# Design review: a minibinder against ribosomal RNA small subunit methyltransferase D

The starting design is a 93-residue helical minibinder that lays its third helix against ribosomal RNA small subunit methyltransferase D from Gammaproteobacteria. All structures and binding effects here are model predictions, and experiments might show otherwise.

Target sequence: MSRRPRGRRNPPARRRPPGVESTLRIIGGDWRGRRLPVTVADGLRPTPERVRETLFNWLAPRILGARCLDLFAGTGALGIEALSRGAAHVQFVDSDRQAIASIRDTLSTLDATDRATLTLGDALRVSIAAPAPELVFIDPPFARHLHGEALDAIFAMLAPHARVYLEYPAAEAAAIQSLLAGRARVLREKRAGQVGYCLAQPARDGEDNGRP

Starting design: SKEELIKKLLDLFIEMAKEQFDLTEEELEELKNNFKEFLEEVDEETVDDFLYGLSRQKRKGLKAIGVFENVDIGRDNESFKKAYKILKSKVKR

Binder Asp43 and Thr46 engage target Arg188, while binder Glu45 pairs with target Arg185 and binder Asp49 with target Arg62 and Arg163. Further along, binder Phe50, Tyr52, Arg56 and Gln57 cover the target loop from Pro61 to Ala66. Helix 4 touches target Asn57.

## The end of helix 3 and the scaffold

The predicted binding outlook for K60Q with K63N is strongly positive, and both mutations carry forward. Binder Lys60 only grazes target Gly65, whereas Gln60 rests against it and hydrogen-bonds to its backbone, a good use of an amide. Binder position 63 makes no lasting contact, so Gln60 is the likelier contributor, though neither mutation is tested alone.

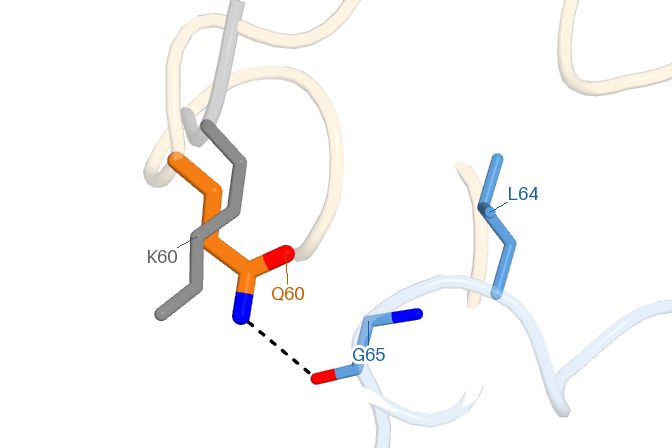
K60Q near target Leu64 and Gly65, with the old side chain gray, the new one orange and target residues blue. Dashes in these pictures mark polar contacts in a single prediction; the text counts only contacts that most of the models share.

The L31A, N34D, G74V variant is predicted to bind more weakly than the running best. None of these positions engages the target, yet binder Gln60 loses its packing on target Gly65, as does binder Leu62 on target Leu64. The effect may travel through the fold.

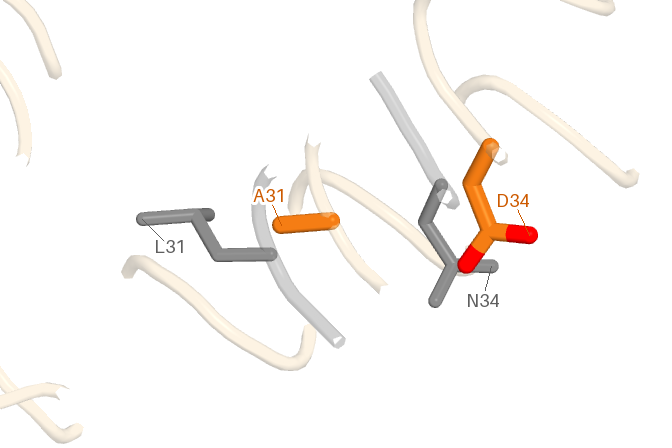
L31A and N34D, with no target residue close enough to draw.

## Helix 3 and the target loop

E44I, D48E and R56M together are predicted to reduce affinity. Binder Arg56 hydrogen-bonds to the backbone of target Arg62 and Leu64 and forms a salt bridge with target Glu134. Uncharged methionine replaces none of this, which plausibly matters more than the peripheral changes at binder positions 44 and 48.

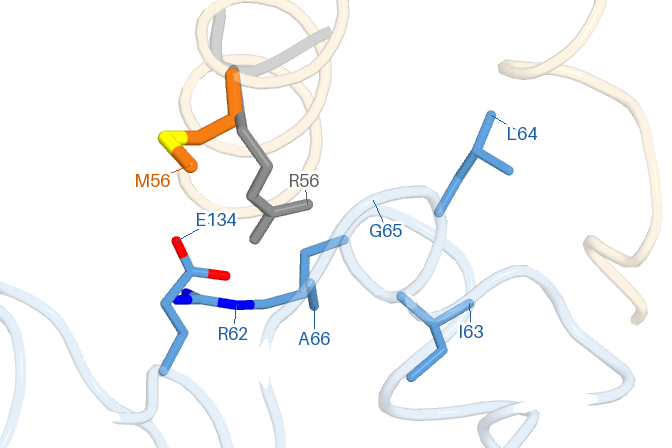
R56M beside target Arg62 through Ala66 and Glu134.

With Y52Q and Q60H, the complex is expected to form far less readily. The mutations remove binder Tyr52, which lies against target Arg62 and His161 and hydrogen-bonds to target Glu134, and the amide that bonds to target Gly65. The variant cannot be placed reliably, so its contacts are unknown.

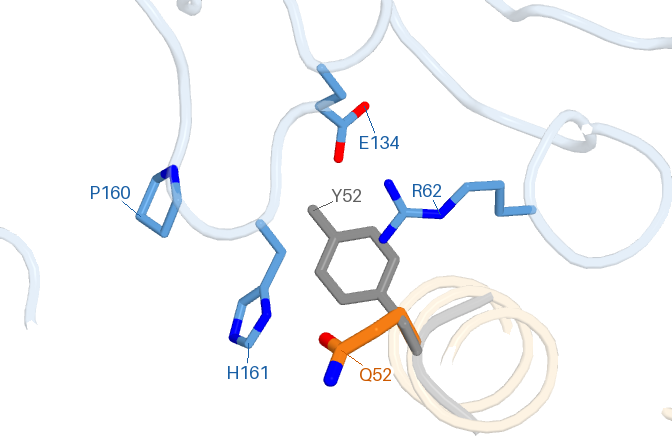
Y52Q with target Arg62, Glu134, Pro160 and His161.

Modelled with E44D, F50N and N70Y, the binder falls far short of the running best and has no dependable placement. Beforehand, binder Phe50 rests on target Pro61 and binder Asn70 bonds to the backbone of target Gly29. Losing either could matter; asparagine, for one, offers proline little nonpolar surface.

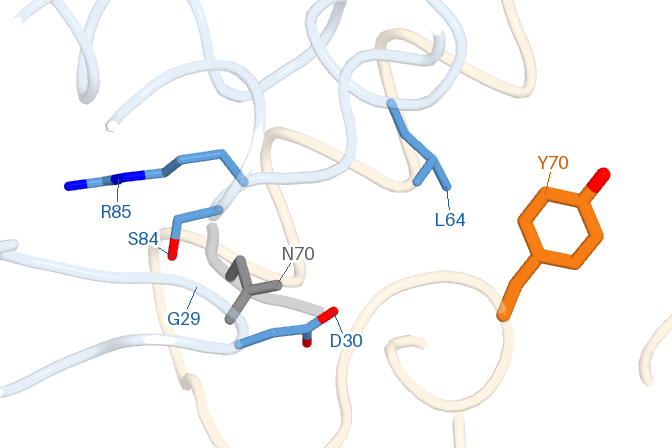
N70Y, overlaid on the earlier pose, near target Gly29, Asp30, Leu64, Ser84 and Arg85.

For D48T with D49L, the computed outlook is strongly negative. Binder Asp48 merely brushes target Arg163, but binder Asp49 bridges target Arg62 and Arg163. Leucine cannot balance those charges, a likely cause, although the new pose is too uncertain to inspect.

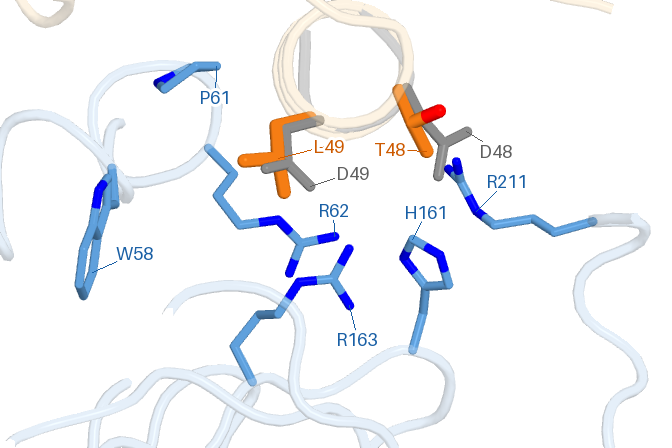
D49L and D48T, overlaid on the earlier pose, near target Pro61, Arg62, His161 and Arg163.

The R56F, Q57A, R75Y variant is predicted to be a far weaker binder than the running best. Binder Phe56 touches target Gly65 but offers none of arginine's polar bonds, and binder Ala57 scarcely reaches target Leu64. Binder Tyr52 and Gln60 also lose their hydrogen bonds, suggesting that the surrounding network loosens.

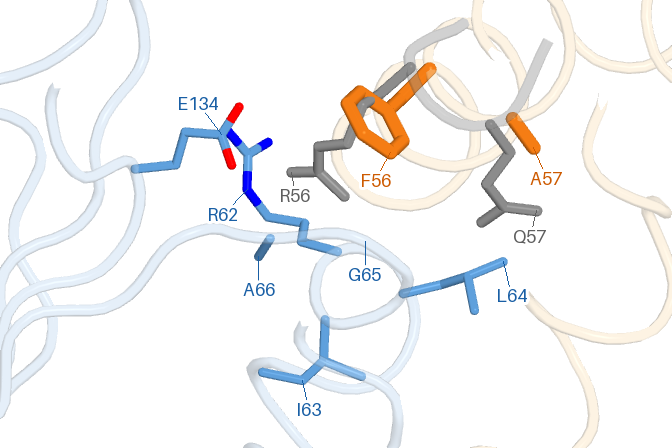
R56F and Q57A beside target Arg62 through Ala66 and Glu134.

## Behind the binding face

E29N, K32Y and E41K are modelled as affinity-enhancing and join the running best. All lie on helix 2, without steady target contact. Binder Arg56 gains packing against target Glu134, and binder Gln57 a hydrogen bond to the backbone of target Leu64, but the contacts do not reveal why.

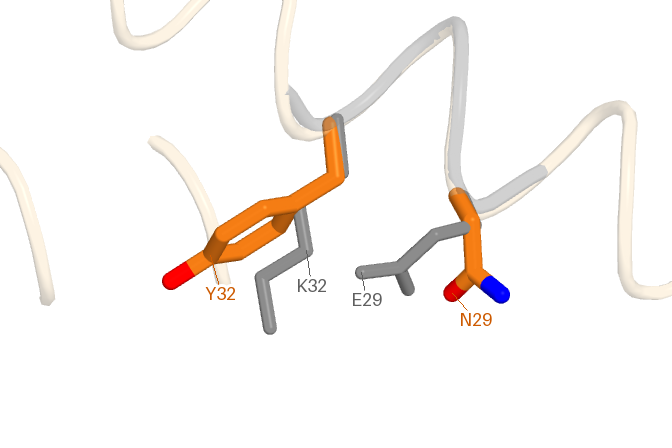
E29N and K32Y, with no target residue in drawing range.

Upon T24S, I65L and A83M, the complex is predicted to form less readily. These positions also lie off the interface. The newly gained contacts disappear, as does the hydrogen bond from binder Gln60, perhaps because altered internal packing nudges helix 3.

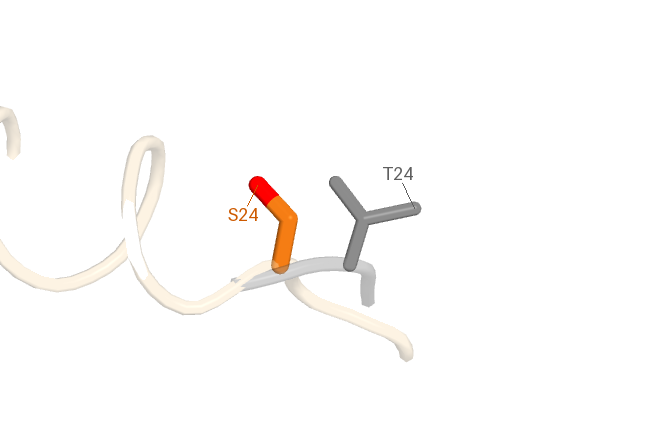
T24S, with no target residue near enough to show.

## Helices 3 and 4 around target Pro61

Assessed with D48Y, F50V and D72G, the binder is predicted to greatly underperform the running best. Binder position 48 trades a salt bridge with target Arg211 for packing and a hydrogen bond with target His161. Binder Val50 still meets target Pro61, but binder Gly72 gives up target Asn57. The smaller side chains and glycine's flexibility within a helix may outweigh the new contact.

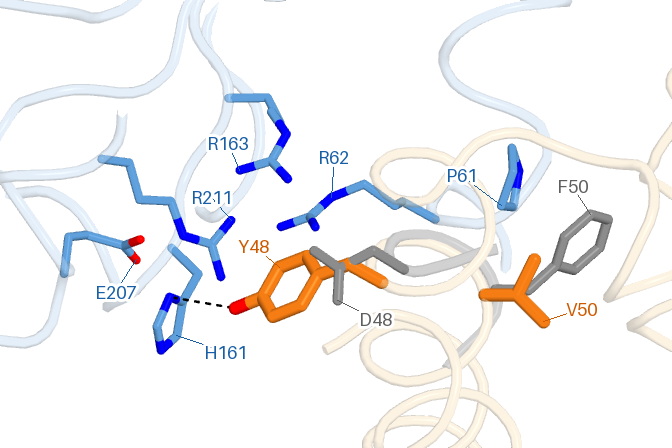
D48Y and F50V near target Pro61, Arg62, His161, Arg163 and Arg211.

The modelled outlook for D49E, Y52I and N70D is strongly negative. Binder Glu49 keeps the salt bridges and binder Asp70 stays marginal, but binder Ile52 loses target Arg62, Glu134 and Pro160, keeping only target His161. The pose shifts, possibly reflecting the missing tyrosine or the longer acid.

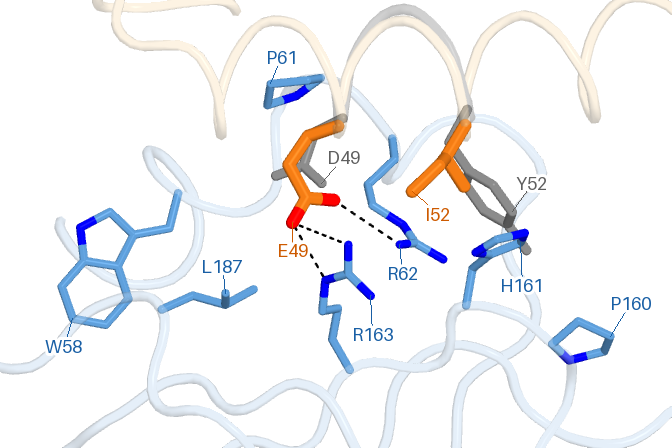
D49E and Y52I near target Pro61, Arg62, Pro160, His161 and Arg163.

The D72Y, I73K, G74V variant is a stronger predicted binder and becomes the running best. Binder Val74 takes over contact with target Asn57 from binder position 72. Binder Val67 and Val71 settle on target Pro61, and binder Asn70 bonds to the backbone of target Arg85. This closer seating of helix 4 apparently outweighs hydrogen bonds lost by binder Gln57 and Gln60. G74V also appears in an earlier, lower-ranked variant, so it cannot take the credit alone.

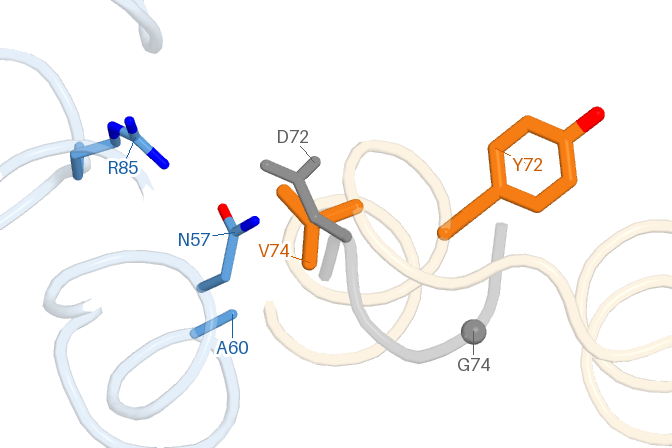
G74V and D72Y near target Asn57, Ala60 and Arg85, with the old binder overlaid on the new pose.

## The target's basic strand and the helix 4 edge

E45R with F50L is computed to be sharply affinity-reducing. Binder Arg45 gains a backbone hydrogen bond to target Leu187, but replaces the salt bridge with like charge beside target Arg185 and Arg188. Repulsion is a likely cause, though binder Leu50, still on target Pro61, may contribute.

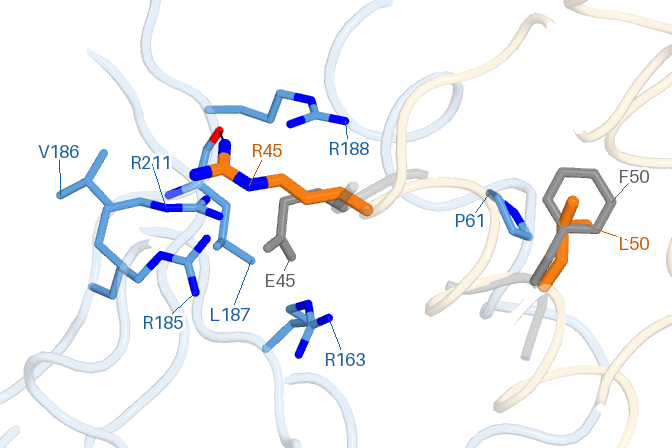
E45R and F50L with target Pro61, Arg163 and Arg185 through Arg188.

With F68M, N70Q and S79A, the complex is expected to form about as readily, and the running best stands. Binder Gln70 loses the bond to target Arg85, while the other positions stay off the target. That bond therefore seems dispensable.

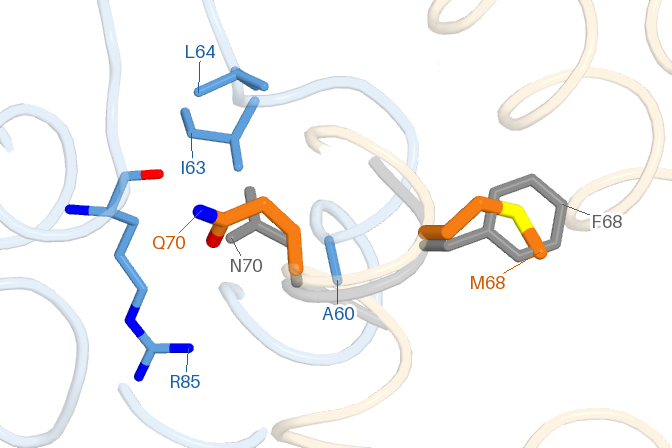
N70Q and F68M with target Ala60, Ile63, Leu64 and Arg85.

Modelled with D48E, N70V and V71A, the binder trails the running best by a wide margin. Binder Glu48 loses aspartate's salt bridge to target Arg163, and binder Ala71 loses valine's packing on target Ala60 and Pro61. Binder Val70 swaps a hydrogen bond for packing on target Ala60 and Leu64, apparently without compensating.

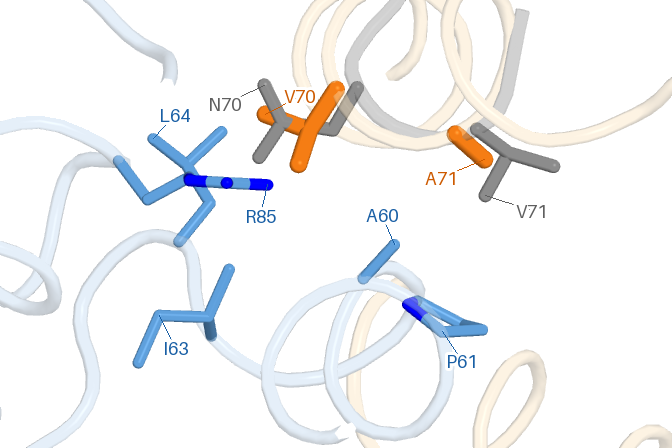
N70V and V71A near target Ala60, Pro61, Leu64 and Arg85.

For E45Y with V67I, the predicted outlook is neutral, and neither is kept. Binder Tyr45 gives up the salt bridge but lies against target Leu187 and Arg188, while binder Ile67 adds contact with target Leu64. Extra packing may offset the lost charge pair.

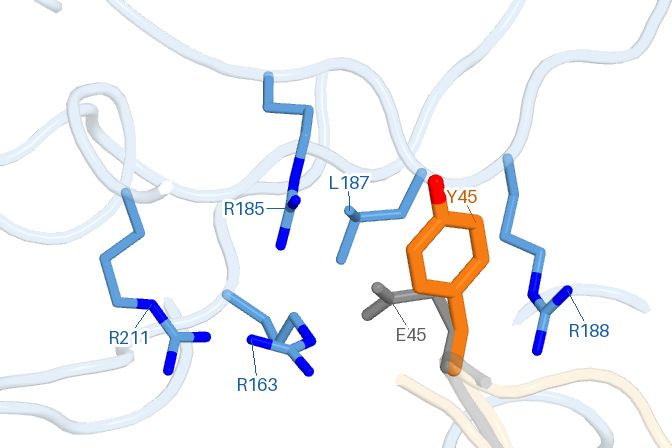
E45Y near target Arg185, Leu187 and Arg188.

## The polar centre of helix 3

The E44V, D49L variant is predicted to bind far more weakly than the running best. Binder Leu49 still fits against target Pro61 and Arg62, but the salt bridges vanish, as does the bond from binder Tyr52 to target Glu134. With binder position 44 off the interface, the lost charge at 49 is the likelier explanation.

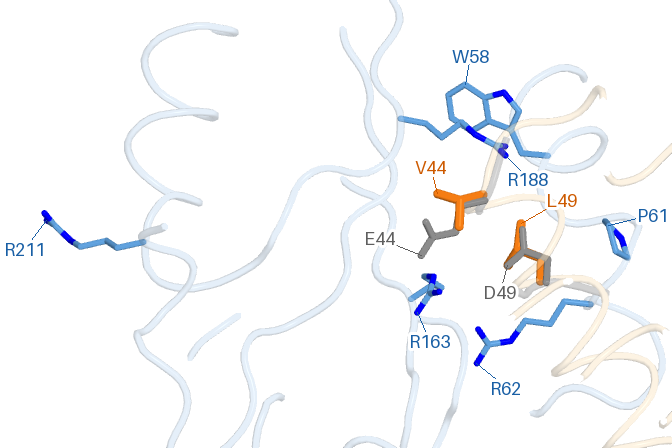
D49L and E44V with target Pro61, Arg62, Arg163 and Arg188.

Y52H, R56D and V67I are predicted to be strongly affinity-reducing. Binder Asp56 abandons arginine's bonds and puts negative charge near target Glu134, while binder His52 hydrogen-bonds to target His161 instead of that glutamate. Binder Ile67 stays on target Pro61 and also occurs in a neutral variant, so the polar changes probably dominate.

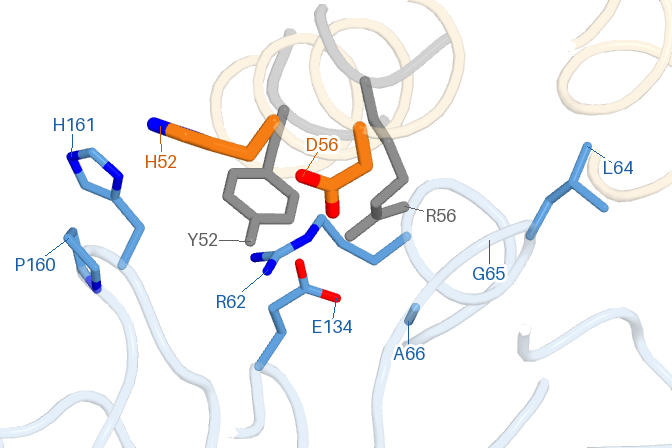
R56D and Y52H near target Arg62, Leu64, Glu134 and His161.

## The whole interface

The best design carries E29N, K32Y, E41K, K60Q, K63N, D72Y, I73K and G74V. It is predicted to bind far better than the start, with a confidently modelled interface.

Final design: SKEELIKKLLDLFIEMAKEQFDLTEEELNELYNNFKEFLEKVDEETVDDFLYGLSRQKRQGLNAIGVFENVYKVRDNESFKKAYKILKSKVKR

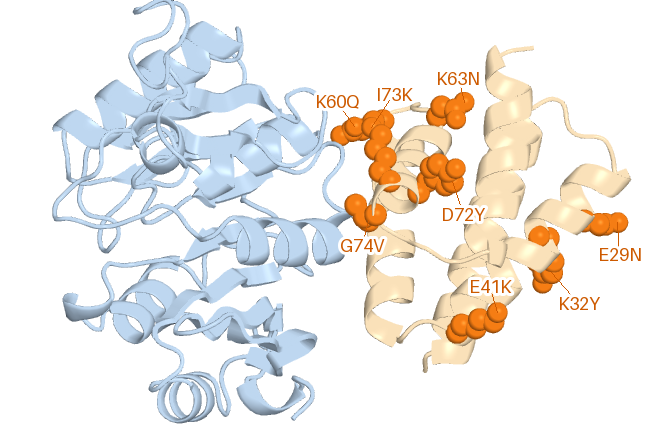
The final complex, with the target pale blue, the binder pale orange and side chains that differ from the start as orange spheres.

The predictions favor keeping the core of helix 3, although every variant combines mutations and individual roles remain inferences. The binder needs a short acid at 49 for target Arg62 and Arg163, phenylalanine at 50 over target Pro61, and tyrosine at 52 and arginine at 56 to engage target Glu134 and the neighbouring loop. On helix 4, the predictions favor compact nonpolar residues at 67, 71 and 74 against target Pro61, Ala60 and Asn57.

Facing the target's arginines, binder Asp43, Thr46 and Asp48 are worth retaining, and position 45 appears to accept glutamate or tyrosine. The changes to avoid in the binder are positive charge at 45, nonpolar residues at 49, acidic or nonpolar residues at 56, and smaller side chains at 50, 52 or 71.